User: How does a binder cover a site where greasy helix surfaces lie beside serines and acidic loop residues, whose polar groups need partners when buried? The target is an anti-sigma factor antagonist from Cyanobacteriota.

Target: MEFRNFNQPIVLQPHNCLDSQAGSLLQKQLAEIVPDRHKLWVIDMAAVDFIDSSGICALVGGLNAARHRGCRLVICNLSATVRLIFEITQLDQLFEIFDSFEQVISTETPALVA

Starting minibinder: SKTIDFLSLYEDEDGWEVLELLFTDEDLGEEALIIIKTKHEDDGGHMKEILEQGDERREYTVFKPN

Modelled complex:
Amino acid sequence: MEFRNFNQPIVLQPHNCLDSQAGSLLQKQLAEIVPDRHKLWVIDMAAVDFIDSSGICALVGGLNAARHRGCRLVICNLSATVRLIFEITQLDQLFEIFDSFEQVISTETPALVA
Amino acid sequence: SKTIDFLSLYEDEDGWEVLELLFTDEDLGEEALIIIKTKHEDDGGHMKEILEQGDERREYTVFKPN
């Protein structure tokens, strides 16, 4: 039996503005993830052109939830505007951020926990 | 590695939505307090970001597309 897709990433793609409403939806979707099947949670920001404090709170909350479940949360495809916000707020030091989903896949390795 | 020590989201008296985030870089033993304020207004949203770390404070306003 082959298990080539045993630990498939789950990809969530918020749209337009990641605000209070979109952030709540994102957190609900993350809460529904089955952690045994999806150890890598990808937030694809390609369709997001703005983020506010509520949206950032949702991302940080999602990161915290992923860590508590033994999962890894990563962000990819930040627009120039949102990337600048992450850089000036130093959120780029908190999150694993990739330029593209392809980069996420190419660096995917199961974490070895000692 | 970085540990999230504190996360708070509230509305201040001027109507700004305020996120406070405190995290610790356990390898360096350093803490960072990040305060991000945003405000949505009828003529369009905009974001005012305030980073407080040590003596440094930076502020930007980013207009939300409608």
């Amino acid at each position: 039996m082959e298990f080539r897709n045993f630990n498939q990433p789950i990809v969530l793609q918020p749209h337009n503005c990641l605000d209070s409403q979109a952030g709540s939806l994102l957190q609900k979707q993350l809460a529904e993830i089955v952690p045994d099947r999806h150890k890598l949670w990808v937030i694809d920001m390609a369709a997001v052109d703005f983020i506010d404090s509520s949206g950032i709170c949702a991302l940080v909350g999602g990161l915290n939830a992923a860590r508590h479940r033994g999962c890894r949360l990563v962000i990819c495809n930040l627009s120039a505007t949102v990337r600048l916000i992450f850089e000036i707020t130093q959120l780029d030091q908190l999150f694993e951020i990739f330029d593209s989903f392809e980069q996420v896949i190419s660096t995917e390795t199961p974490a070895l926990v000692a | 590695s970085k540990t999230i020590d504190f996360l708070s989201l509230y509305e201040d008296e001027d109507g700004w939505e305020v996120l406070e985030l405190l995290f610790t870089d356990e390898d360096l033993g350093e803490e960072a307090l990040i305060i991000i304020k945003t405000k949505h207004e009828d003529d369009g949203g905009h974001m005012k970001e305030i980073l407080e770390q040590g003596d440094e404070r930076r502020e930007y306003t980013v207009f939300k597309p409608n």

Expert: This 66-residue binder meets the site with five strands bearing both nonpolar and polar side chains. Every structure described here, and every gain, loss or lack of effect, is a computational estimate rather than a measurement.

User: What does T to A at binder position 38 do?

Expert: T38, on strand 3, rests against target D52 and hydrogen-bonds to the side chain and backbone of target S53. The change is predicted to weaken binding. No reliable bound arrangement emerges, but losing the hydroxyl and part of the packing surface is a plausible cause.

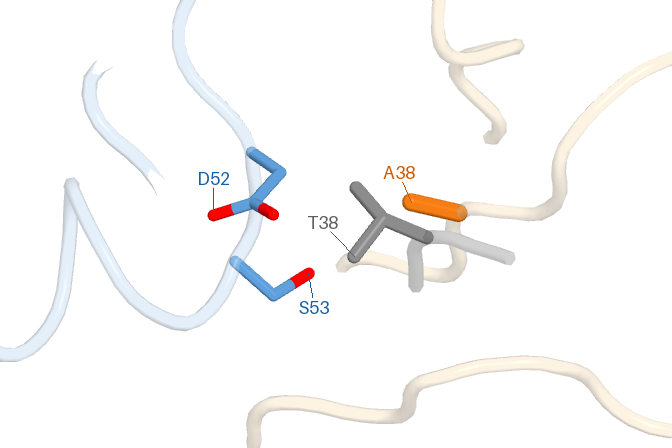
T to A at position 38 is shown by target D52 and S53, with the old side chain gray, the new one orange and target residues blue. Here and below, any dashes link polar atoms that lie close in one sampled model; only those that persist from model to model count as bonds in the text.

User: And L to R at position 21?

Expert: L21, on strand 2, touches target V60. The modelled interaction gets weaker. The binder's placement becomes uncertain, though a long, charged side chain probably suits this nonpolar spot poorly.

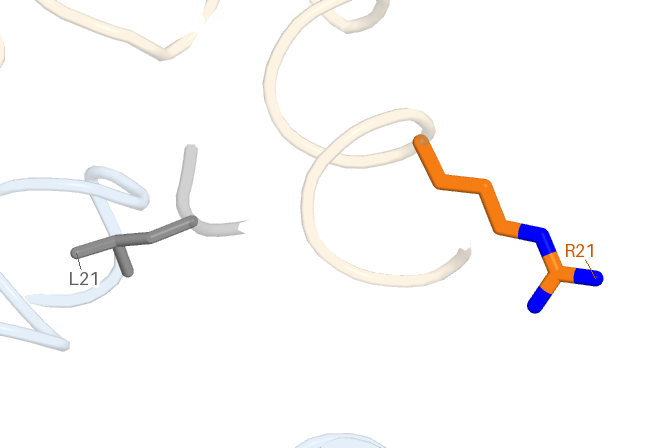
L to R at position 21 is shown with the old binder superimposed on the new pose.

User: What about M to D at position 47?

Expert: M47, on strand 4, contacts target D52 and I85. The change is predicted to be neutral, so the starting design remains the incumbent. Aspartate finds no lasting partner, but new contacts elsewhere may compensate, including a hydrogen bond from binder Y60 to the backbone of target I88.

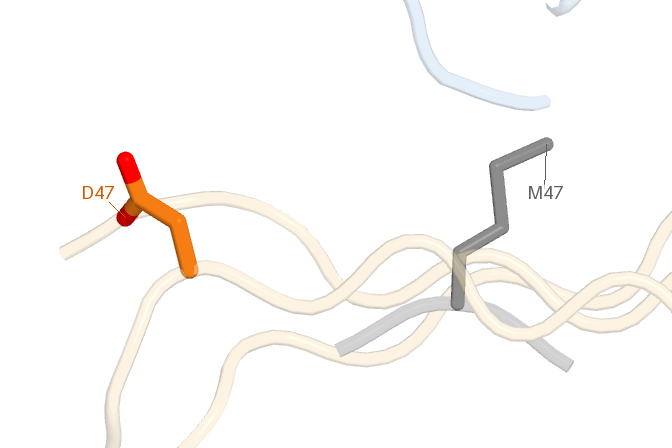
M to D at position 47 is shown with the old binder overlaid on the new pose.

User: How does I to E at position 36 fare?

Expert: I36, on strand 3, lies against target I56 and T89, with a backbone hydrogen bond to target S53. The change is predicted to be deleterious. The complex is too uncertain to assign contacts, but burying a carboxylate beside I56 would probably be costly.

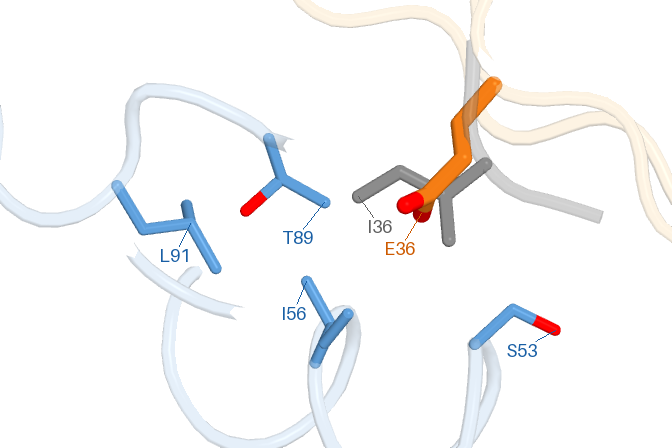
I to E at position 36 appears with target S53, I56, T89 and L91.

User: What happens with F to V at position 23?

Expert: F23, on strand 2, has no consistent contact with the target. Valine is predicted to strengthen binding, and this design becomes the incumbent. V23 just grazes target L94, while binder K2 gains a hydrogen bond to target Q93. The smaller, strand-favoring residue may help the sheet settle, since its own contact explains little.

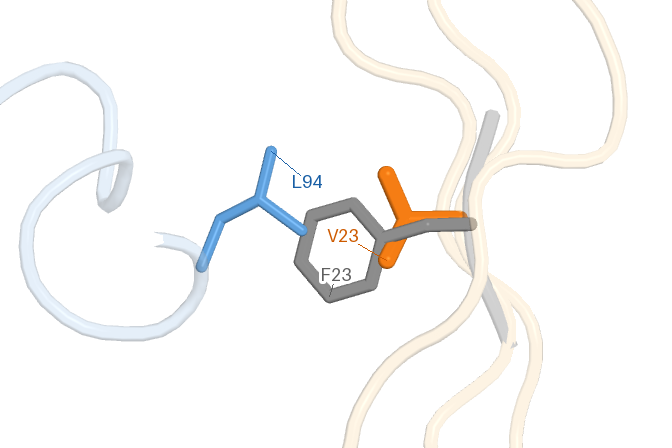
F to V at position 23 appears beside target L94.

User: And T to N at position 38?

Expert: The threonine touches target D52 and hydrogen-bonds to S53. With asparagine, the modelled interaction gets weaker. N38 makes similar contacts, but binder E17 loses its backbone hydrogen bond to target S53, suggesting that the amide fits this polar cluster less well.

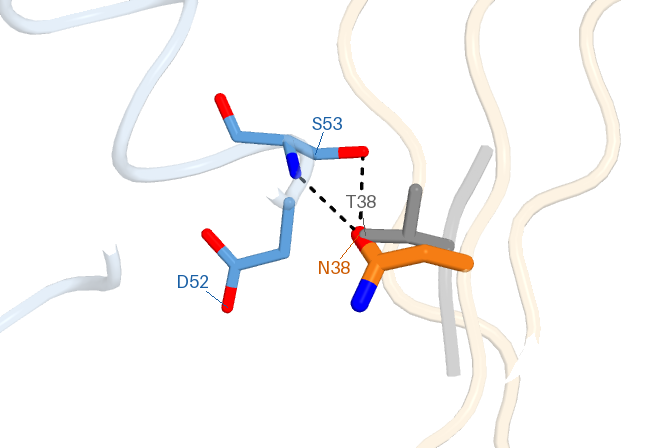
T to N at position 38 is drawn with target D52 and S53.

User: What does G to I at position 45 do?

Expert: G45, on strand 4, makes no persistent target contact. The change is predicted to strengthen binding greatly and is carried forward. I45 lies against target F50, probably sheltering an aromatic surface that glycine cannot reach. Isoleucine may also stiffen the strand.

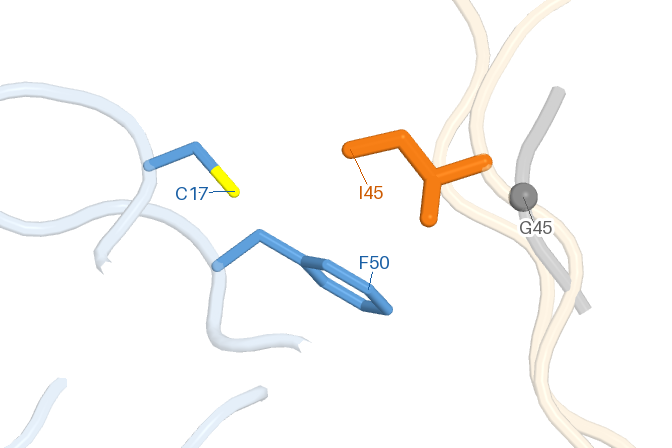
G to I at position 45 is drawn with target C17 and F50.

User: How about M to I at position 47?

Expert: In the incumbent, M47 touches target F50 as well as D52 and I85. The modelled interaction gets much weaker, so methionine stays. I47 contacts target I85 and I88 but leaves F50 and D52. Since aspartate is tolerated in the starting design, losing methionine may not be the whole explanation. Branching near the backbone may fit badly, or the position may matter more with binder I45 present.

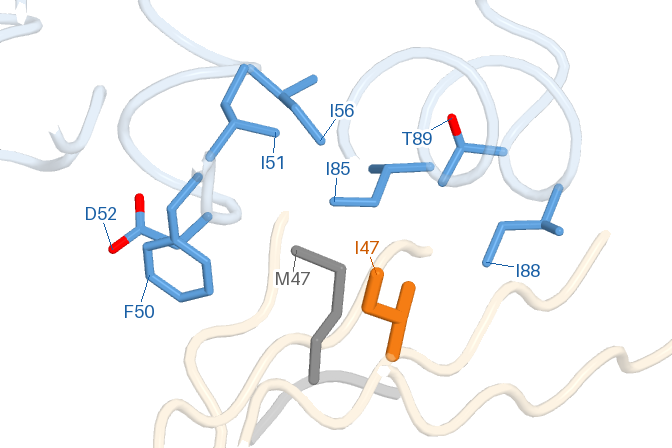
M to I at position 47 is shown among target residues including F50, D52, I85 and I88.

User: And K to R at position 64?

Expert: K64, on strand 5, forms a salt bridge with target D49 and leans on F50. Predicted binding is about the same, and the incumbent stands. Arginine preserves both interactions, as might be expected of another long, positive side chain.

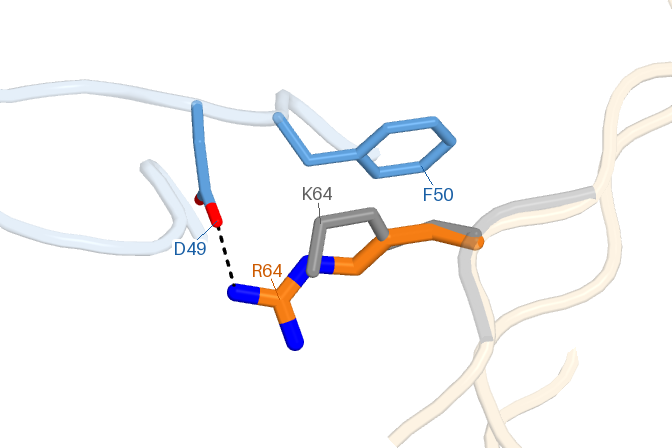
K to R at position 64 appears with target D49 and F50.

User: What comes of L to H at position 19?

Expert: L19, on strand 2, nestles against target S53, I56 and C57. Histidine is predicted to weaken binding. It hydrogen-bonds to S53 but loses I56, and binder E17 gives up its bonds to S53. The new polar contact apparently cannot repay the lost packing and the disturbance next door.

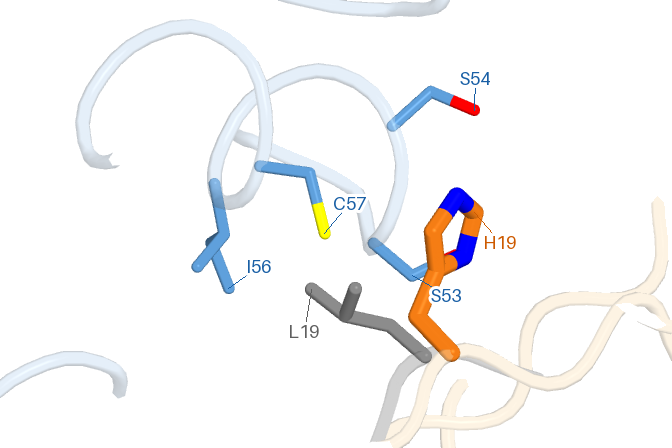
L to H at position 19 appears with target S53, S54, I56 and C57.

User: What about T to S at position 38?

Expert: T38 still sits against target D52 and hydrogen-bonds to S53. The change is predicted to be strongly deleterious. Serine keeps those interactions, so the contacts do not explain the drop. Threonine's methyl-bearing branch, absent from alanine, asparagine and serine, may steady the strand and orient the hydroxyl.

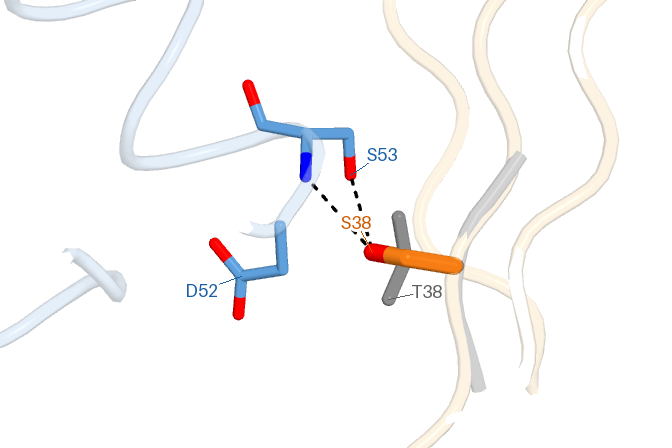
T to S at position 38 is shown beside target D52 and S53.

User: And E to D at position 17?

Expert: E17, on strand 2, hydrogen-bonds to target S53 and S54, close to the like charge of target D52. The change is predicted to be neutral and is not kept. D17 retains only the backbone bond to S53, so reduced repulsion may offset the lost bonds.

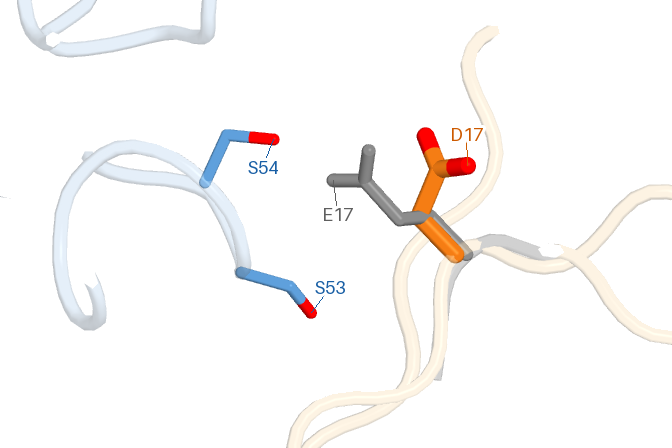
E to D at position 17 is drawn with target S53 and S54.

User: How does F to I at position 6 fare?

Expert: F6, on strand 1, touches target C57. The modelled interaction gets stronger, making this design the incumbent. I6 reaches both C57 and V60, suggesting that a compact aliphatic group fits this target helix better than a flat ring.

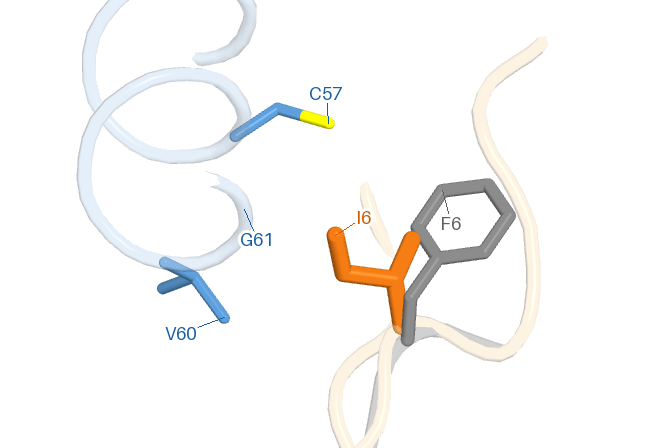
F to I at position 6 is drawn with target C57, V60 and G61.

User: What does K to E at position 64 do?

Expert: The lysine pairs with target D49 and touches F50. Reversing its charge leaves predicted binding essentially unchanged, and lysine stays. E64 loses the salt bridge but still meets F50, which suggests that the charge pair contributes little.

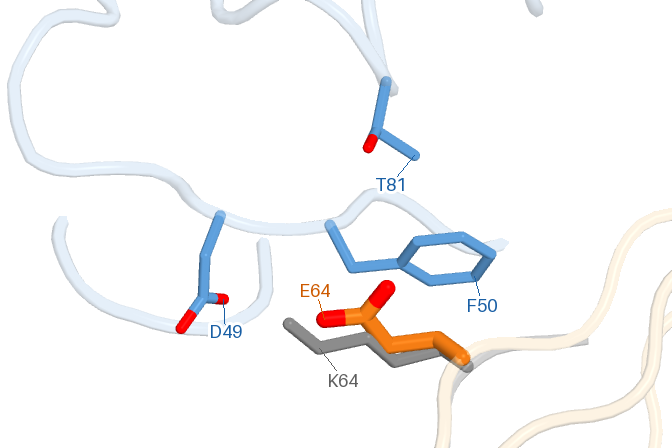
K to E at position 64 appears with target D49, F50 and T81.

User: And I to L at position 4?

Expert: I4, on strand 1, contacts target V60 and L94, with a backbone hydrogen bond to N64. The modelled interaction holds level, so the incumbent remains. Leucine keeps these contacts and adds target L91, perhaps balanced by losses elsewhere, including the bond between binder K2 and target Q93.

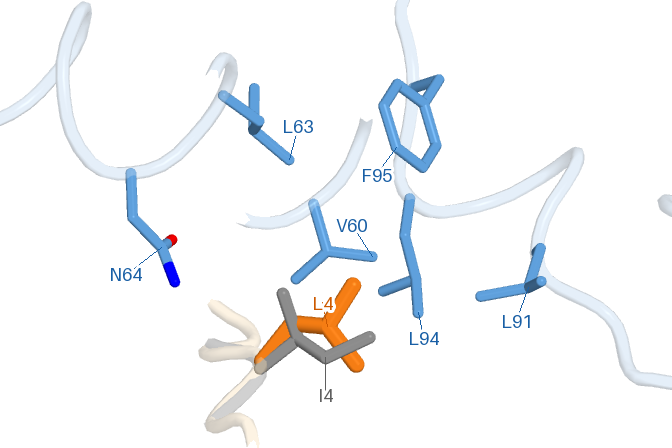
I to L at position 4 is shown among target residues including V60, N64, L91 and L94.

User: What about Y to M at position 60?

Expert: Y60, on strand 5, rests on target I88. The change is predicted to be neutral and is not adopted. Methionine covers the same residue, so the aromatic ring seems dispensable.

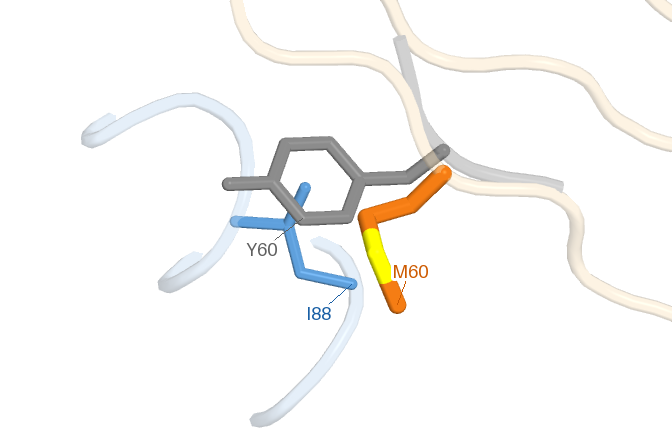
Y to M at position 60 appears beside target I88.

User: Which design comes out best overall?

Expert: It combines F to V at position 23, G to I at position 45 and F to I at position 6. It is predicted to bind far more strongly than the start, with a confidently modelled interface.

Its sequence: SKTIDILSLYEDEDGWEVLELLVTDEDLGEEALIIIKTKHEDDGIHMKEILEQGDERREYTVFKPN

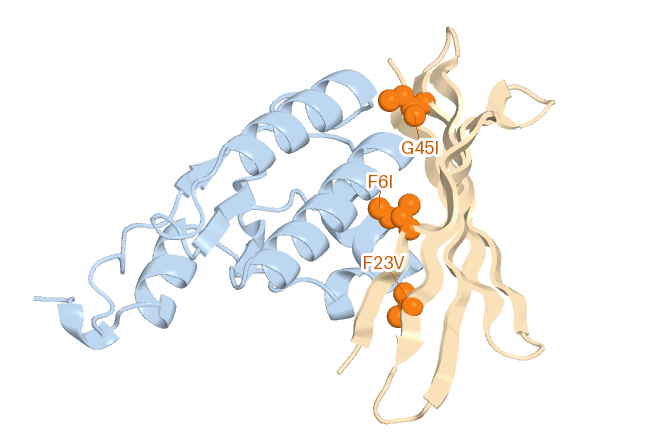
The whole final complex shows the target in pale blue, the binder in pale orange and side chains that differ from the start as orange spheres.

User: What does this target want from a binder?

Expert: The predictions favor a sheet that lays aliphatic side chains across target I56, C57, V60 and L94. On the binder, that means isoleucine or leucine at 4, isoleucine at 6 and 36, leucine at 19 and 21, and valine at 23. They also favor covering target F50 with isoleucine at 45, alongside a flexible methionine at 47.

At target D52 and S53, the preferred partner is binder T38, which even serine fails to replace. There is more latitude at binder 17, 60 and 64, where the alternatives tried are predicted to be neutral.

The predictions argue against arginine at 21, glutamate at 36, histidine at 19, isoleucine at 47 and phenylalanine at 6 or 23. Close nonpolar fit and a well-placed hydroxyl appear to matter more here than additional polar contacts.